Biochemist: The target is the bacterial ribonuclease P protein component: MRGAFSFPRGERLLRRTEFVNVNRSGKHRHMRHFIAVSGKNELGITRLGVTASRKVGNAVRRNRAKRLIREFYRLHKACFPKGVDIVVIAKKGAGYLNYHEAEKELEKIVA

The starting minibinder is: SQEEIEKGMNEVMYIMFVIGVKIEALEEEVKKTGSEEAKEAIEILSEMFDEYEDILIELLELHQQ

Modelled complex:
């Protein structure tokens, strides 16, 4: 059921073209298990896109890595810059982190 | 070189953008008509998009600077 449960407001980066545009124009920040790319938008709100490299592993590991990122975002939303589209990419090893380990790396996004 | 990596990233992103535009147009066609041909095309293009995305991620890892 694609699109059945869009986030209520603020919306995720759902369109493939928007995802590409952030990567094209955004600034890249590298962490051990993640890459974050950010670019300004004109919406005044934060939007988040999440993806995982095939090197993360199977679907279970990729989904866990994505869940860690979404959990970090949800718990730290107040610290995220407004008016910015952010894409976070999980890399090899991310699916094996616990939340605390992921949080320690991902804090660089809001620092 | 970082210049060659950046050139590759730009080329891959261009291809991905074109594929994305086509997928989005086909998604509208499916909403309007339920076209099975459009659904099949989306599936093929989505696989292509995913393949280029993997290439882009590899280039991003090399572009760590």
């Amino acid at each position: 059921m694609r699109g059945a449960f869009s986030f209520p407001r603020g919306e995720r980066l759902l369109r493939r073209t928007e995802f590409v545009n952030v990567n094209r124009s955004g600034k890249h920040r590298h962490m051990r298990h993640f890459i974050a790319v950010s670019g300004k938008n004109e919406l005044g709100i934060t939007r988040l896109g999440v993806t995982a490299s095939r090197k993360v592993g199977n679907a279970v590991r990729r989904n866990r890595a994505k869940r860690l990122i979404r959990e970090f975002y949800r718990l730290h939303k107040a610290c995220f810059p407004k008016g910015v589209d952010i894409v976070v990419i999980a890399k090899k090893g991310a699916g094996y982190l616990n939340y605390h380990e992921a949080e320690k790396e991902l804090e660089k996004i809001v620092a | 070189s970082q210049e060659e990596i950046e050139k590759g990233m730009n080329e891959v992103m261009y291809i991905m953008f074109v594929i994305g535009v086509k997928i989005e147009a086909l998604e509208e066609e499916v909403k309007k008509t339920g076209s099975e041909e459009a659904k099949e095309a989306i599936e093929i293009l989505s696989e292509m998009f995913d393949e280029y995305e993997d290439i882009l991620i590899e280039l991003l890892e090399l572009h760590q600077q």

Structural biologist: Every structure and every effect on binding here is computed rather than measured, reflecting how a prediction model rates the interface.

Biochemist: The first mutant is Gln64Leu, at the end of the binder's second helix, where glutamine rests against target His30. What happens?

Structural biologist: It is predicted to bind more weakly, so the starting design remains the current lead. The mutant cannot be placed reliably on the target, leaving its contacts unknown. A polar amide may suit this spot better than a hydrocarbon.

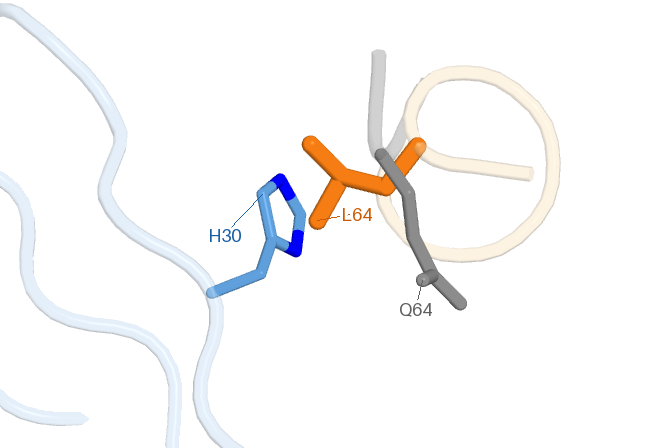
Gln64Leu is laid onto the earlier design's pose near His30, with the old side chain gray, the new one orange and target residues blue. Dashes in these pictures mark polar contacts in a single prediction; the description keeps to bonds found in a majority of the models.

Biochemist: On the same helix, Glu58 only grazes target Lys55. What about Glu58Gln?

Structural biologist: The predicted effect is negative, and Glu58 stays. No dependable binding geometry emerges, but removing a negative charge near a lysine could cost an attraction that needs little direct contact.

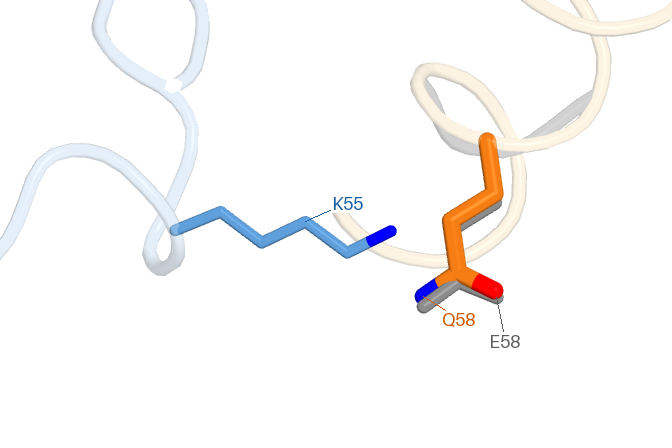
Glu58Gln is overlaid on the earlier design's pose beside target Lys55.

Biochemist: Met13, in the binder's first helix, lies against target Val20, Asn23 and Arg24. How does Met13Glu fare?

Structural biologist: This mutant is predicted to bind more tightly and becomes the current lead. Glutamate gives up Val20, hydrogen-bonds to Asn23 and stays against Arg24. Elsewhere, binder Glu58 gains a salt bridge to target Lys55. A carboxylate probably complements the neighboring amide and positive arginine better than methionine does.

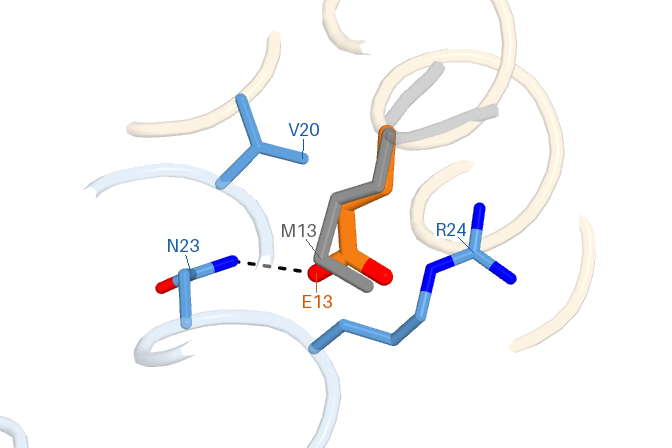
Met13Glu is shown with target Val20, Asn23 and Arg24.

Biochemist: Val18, also in the first helix, has no consistent contact with the target. Does Val18Ile matter?

Structural biologist: Predicted binding is about the same, so valine stays. Isoleucine finds no lasting partner either, which presumably leaves its extra carbon with nothing to contribute.

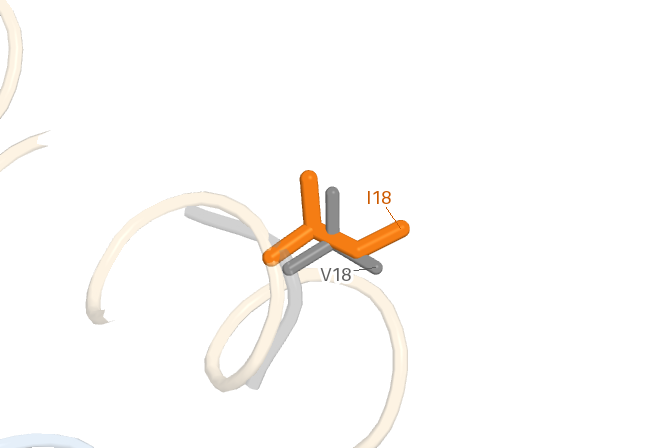
Val18Ile is shown with no target residue close enough to draw.

Biochemist: Glu24 in that helix touches target Arg15 and Thr17, forms a salt bridge with Arg15, and hydrogen-bonds to Thr17 and the backbone of Arg16 and Thr17. What does Glu24Asp do?

Structural biologist: By the score it is level with the current lead, which keeps glutamate. The shorter aspartate retains only the Arg15 salt bridge. That suggests the charge matters more here than the full hydrogen-bond network.

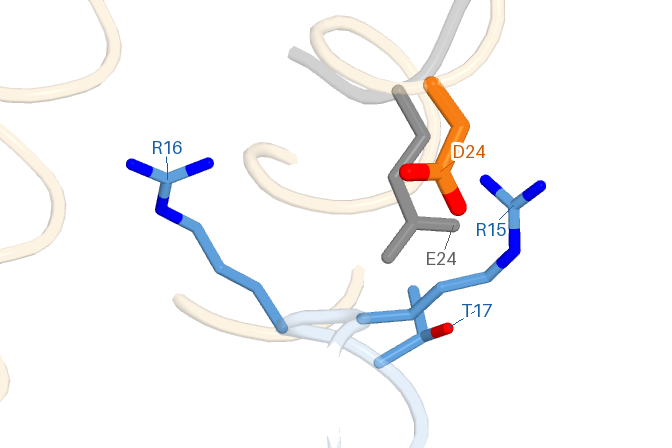
Glu24Asp appears with target Arg15, Arg16 and Thr17.

Biochemist: In the second helix, Leu60 leans on target His28. How about Leu60Pro?

Structural biologist: It is far inferior by the score and is dropped. The model cannot settle on a bound arrangement. Proline lacks the backbone amide hydrogen that a helix uses, so it probably distorts this stretch while also removing leucine's packing surface.

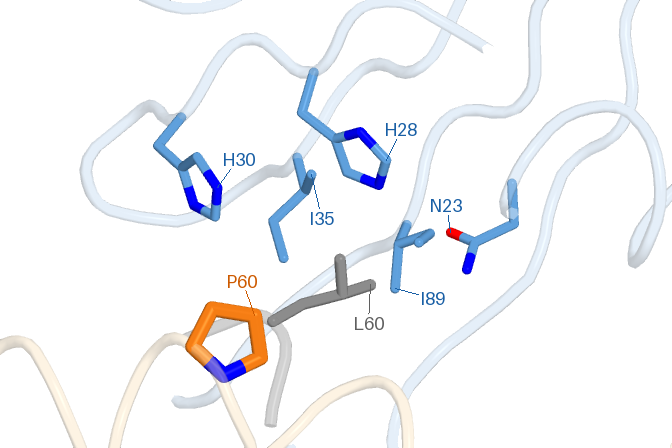
Leu60Pro is shown among target Asn23, His28, His30, Ile35 and Ile89.

Biochemist: Binder Asp54, on the same helix, sits against target Arg54, making a salt bridge and a hydrogen bond to its backbone. What follows from Asp54Lys?

Structural biologist: The mutant is predicted to bind much more weakly, so aspartate stays. Its placement is uncertain, but the likely trouble is that lysine brings a positive charge up to arginine and cannot accept a backbone hydrogen bond.

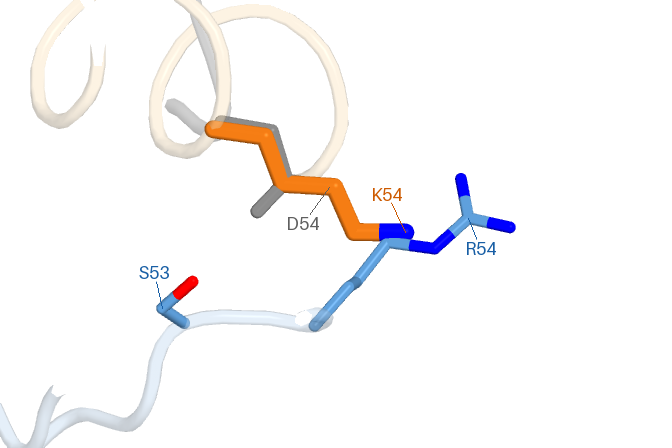
Asp54Lys is laid onto the earlier design's pose near target Ser53 and Arg54.

Biochemist: Phe17 in the first helix covers target Thr17, Val20 and Asn21. Where does Phe17Ile rank?

Structural biologist: It is inferior to the current lead by the score and is set aside. Isoleucine reaches Thr17 and Val20 but misses Asn21. Binder Glu13 picks up target Val20, while binder Glu24 loses its hydrogen bond to the Thr17 backbone and binder Glu53 leaves target Phe19 and Thr51. A side chain branching close to the backbone may shift how both helices sit.

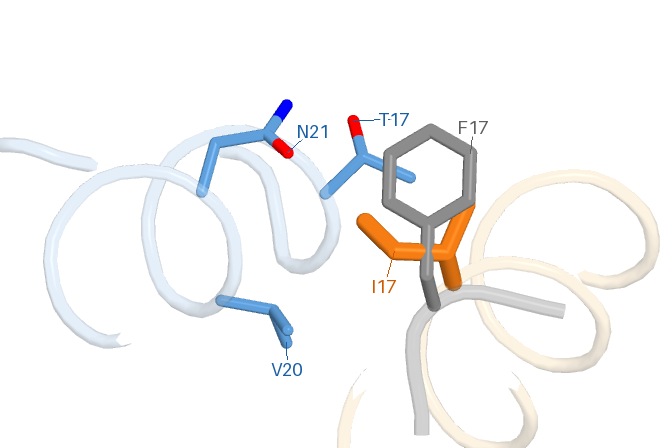
Phe17Ile is shown with target Thr17, Val20 and Asn21.

Biochemist: Farther along that helix, Glu27 forms a salt bridge with target Arg16. What is the call on Glu27Gln?

Structural biologist: The predicted effect is neutral, and the edit is not kept. Glutamine merely brushes Arg16, so this salt bridge seems dispensable, perhaps because water competes for it.

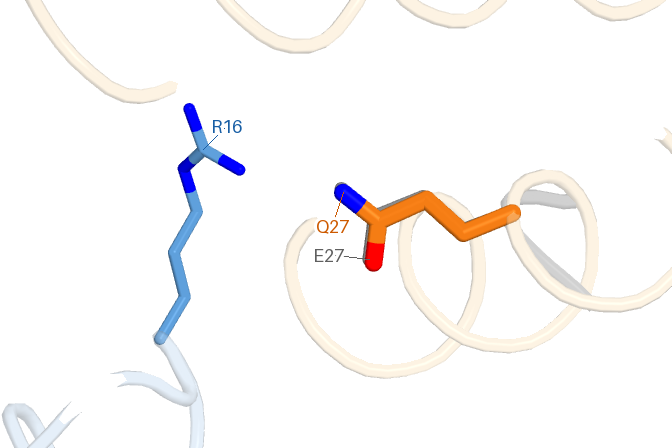
Glu27Gln appears beside target Arg16.

Biochemist: Back at binder Phe17, over target Thr17, Val20 and Asn21, what does Phe17Met give?

Structural biologist: Predicted binding hardly changes, and phenylalanine stays. Methionine touches Thr17 and Val20 just as isoleucine does, so losing Asn21 cannot by itself explain the isoleucine result. A flexible, unbranched chain may simply fit this surface more easily.

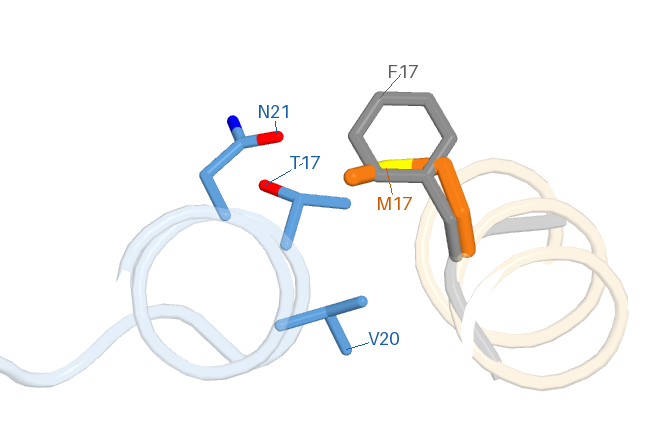
Phe17Met is shown with target Thr17, Val20 and Asn21.

Biochemist: And Glu24Ser, replacing the binder glutamate that engages target Arg15, Arg16 and Thr17?

Structural biologist: That mutant is expected to bind more weakly, leaving the current lead in place. Serine makes no persistent target contact, and the salt bridge from binder Glu58 to target Lys55 also disappears. Since aspartate is tolerated, the position appears to need an acid that can reach toward Arg15.

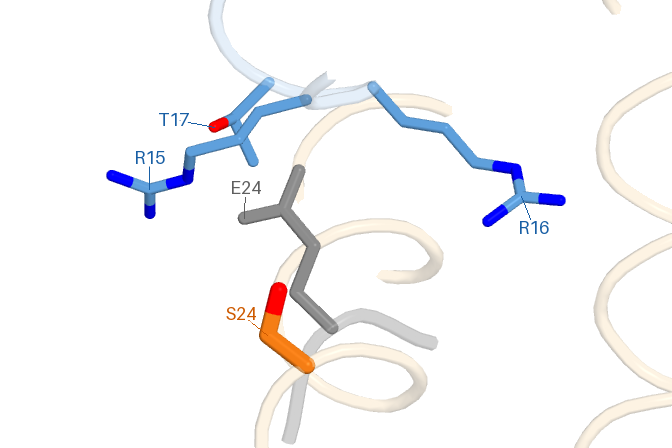
Glu24Ser appears with target Arg15, Arg16 and Thr17.

Biochemist: Gly20, in the binder's first helix, makes only glancing contact with target Arg16 and Thr17. What happens with Gly20Asp?

Structural biologist: The predicted effect is strongly negative, so glycine is retained. There is no trustworthy complex to inspect. The helix probably passes so close to the target that aspartate has no room, however attractive the nearby arginines might be.

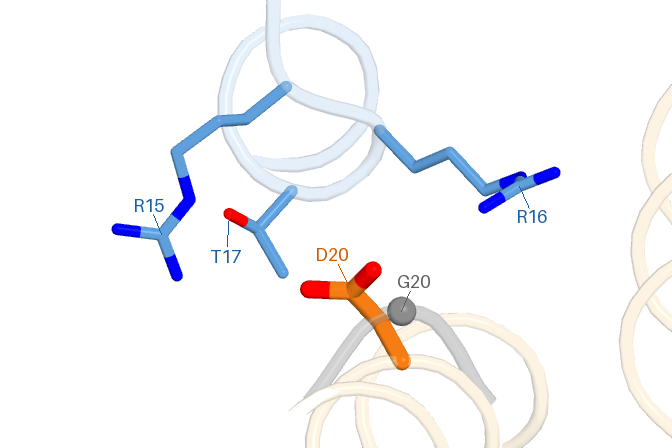
Gly20Asp is shown near target Arg15, Arg16 and Thr17.

Biochemist: Phe49 in the second helix presses against target Arg16 and Val20. How does Phe49Trp compare?

Structural biologist: It is superior by the score and becomes the current lead, carrying Glu13 with it. Tryptophan keeps those partners and adds target Phe19, so the larger ring plausibly fills the space better. Some contacts go: binder Met16 leaves target Val20, binder Phe17 leaves target Asn21, and binder Ser46 loses a hydrogen bond to target Arg16.

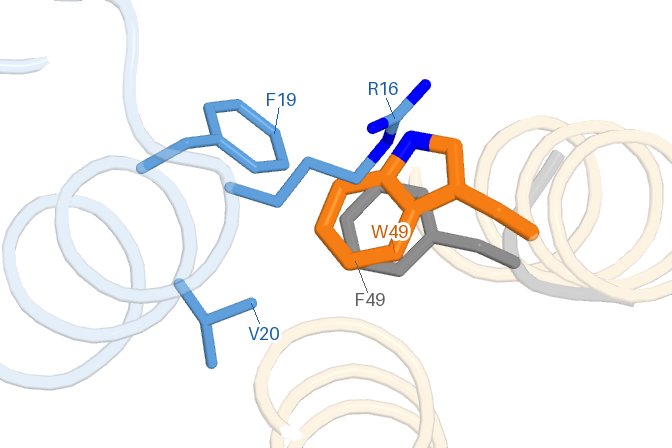
Phe49Trp is shown with target Arg16, Phe19 and Val20.

Biochemist: Binder Phe17 now rests on target Thr17 and Val20. What about Phe17Glu?

Structural biologist: It is predicted to bind far more weakly and is not carried forward. Glutamate trades that packing for a salt bridge with target Arg24. Binder Leu56 gains contact with target Asn23, but binder Glu24 loses its packing against target Arg15 and its hydrogen bond to the Arg16 backbone. Apparently a new charge pair cannot replace nonpolar cover over Thr17 and Val20.

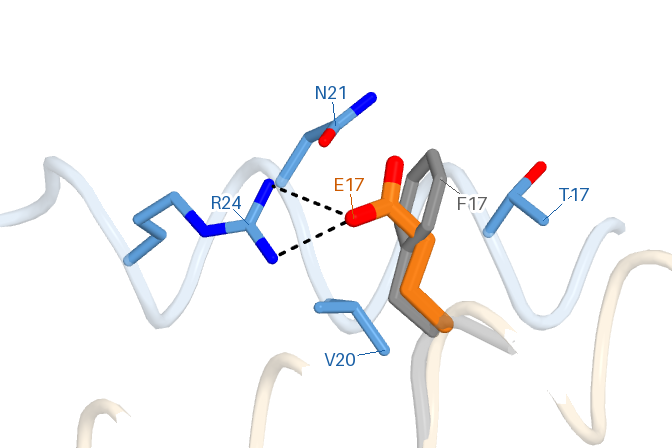
Phe17Glu appears with target Thr17, Val20, Asn21 and Arg24.

Biochemist: Binder Gln64 still lies against target His30. What does Gln64Asn do?

Structural biologist: The predicted effect is positive, and Asn64 joins Glu13 and Trp49 in the current lead. Asparagine touches the same histidine, so the contacts do not explain the gain. Taken with the leucine result, it may reflect a preference for a compact polar residue at the helix end.

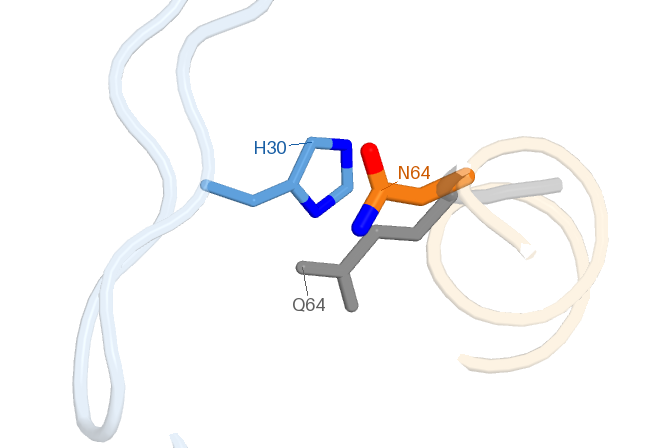
Gln64Asn is shown beside target His30.

Biochemist: Nearby in the second helix, Glu61 lies along target Lys91 and forms a salt bridge with it. How does Glu61Asp do?

Structural biologist: The two designs are about even by the score, so Glu61 stays. Aspartate loses the packing but preserves the salt bridge, suggesting that either length of acid can serve.

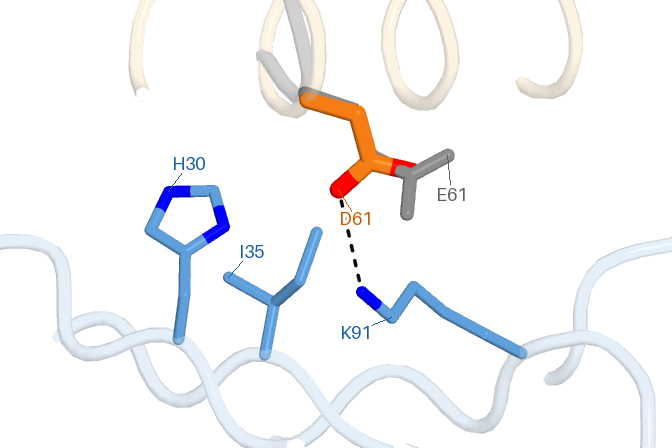
Glu61Asp is shown with target His30, Ile35 and Lys91.

Biochemist: Binder Glu13 hydrogen-bonds to target Asn23 and touches Arg24. What if Glu13Met puts the original residue back?

Structural biologist: The predicted effect is large and negative, and glutamate is kept. Methionine contacts both residues without making the hydrogen bond, and binder Glu24 loses its packing against target Thr17. This agrees with the earlier comparison and supports a preference for a polar, negatively charged group here.

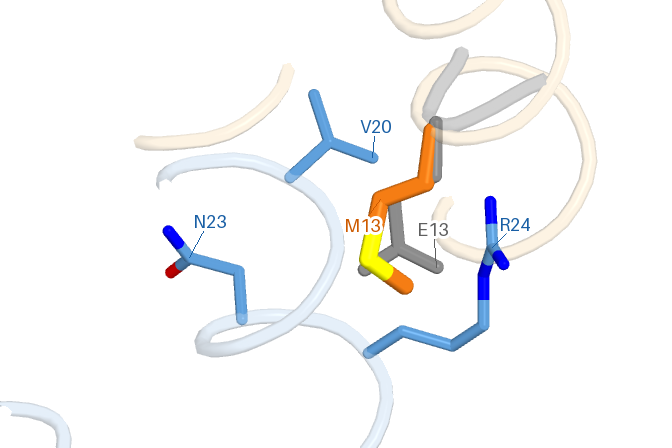
Glu13Met appears with target Val20, Asn23 and Arg24.

Biochemist: Glu51, in the binder's second helix, scarcely reaches target Arg54. What comes of Glu51Gln?

Structural biologist: Predicted binding is essentially unchanged, and the current lead stands. Glutamine's contact with Arg54 is just as faint, so this charge probably contributes little.

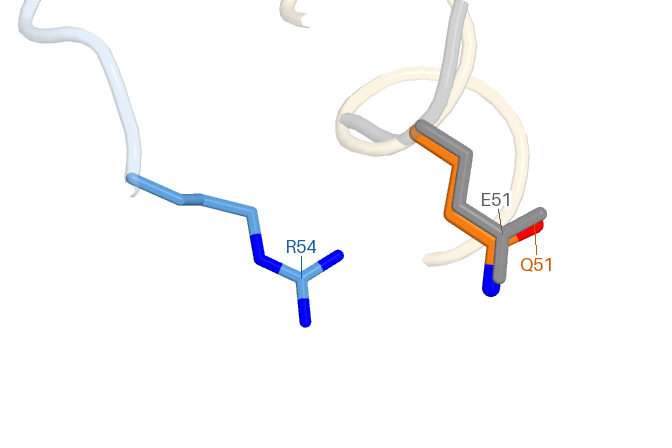
Glu51Gln is shown beside target Arg54.

Biochemist: Which design is best overall?

Structural biologist: Met13Glu/Phe49Trp/Gln64Asn, which has a confidently modelled interface and is predicted to bind much more tightly than the start. Its sequence is: SQEEIEKGMNEVEYIMFVIGVKIEALEEEVKKTGSEEAKEAIEILSEMWDEYEDILIELLELHNQ

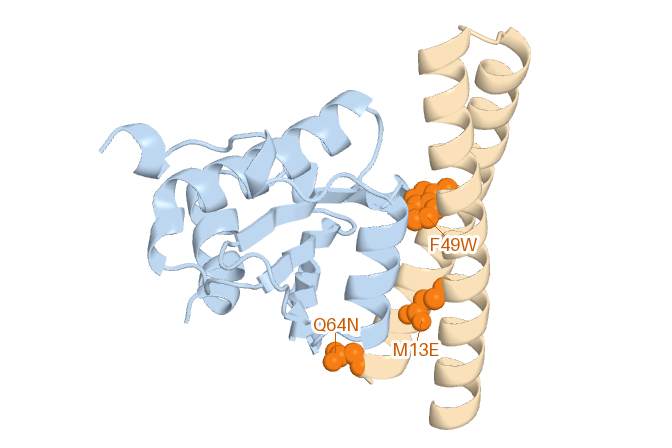
The whole final complex shows the target in pale blue and the binder in pale orange, with Met13Glu/Phe49Trp/Gln64Asn as orange spheres.

Biochemist: So what does this target want from a binder?

Structural biologist: The predictions favor nonpolar packing flanked by well-placed acids. Against the target helix carrying Arg16, Thr17, Phe19 and Val20, they favor tryptophan at binder position 49, phenylalanine or methionine at 17, and glycine at 20. Binder Met16 and Ile23 also touch this helix, though no mutant tests them. Farther along, binder Leu60 meets target His28 and Ile35, and the untested binder Ile57 meets target Ser53 and Ile89.

Among the binder's polar positions, they favor Glu13 facing target Asn23 and Arg24, either acid at 24 near target Arg15, Asp54 against target Arg54, Glu58 near target Lys55, and Asn64 beside target His30. Either acid serves at 61, while the charges at 27 and 51 each appear optional.

They disfavor proline at binder position 60, aspartate at 20, lysine at 54, and glutamate or isoleucine at 17. The uncharged replacements tried at 13, 24 and 58 also weaken predicted binding, as does leucine at 64. Although the site is rich in positive charge, an added acid seems to help only where it has room and leaves the key nonpolar packing intact.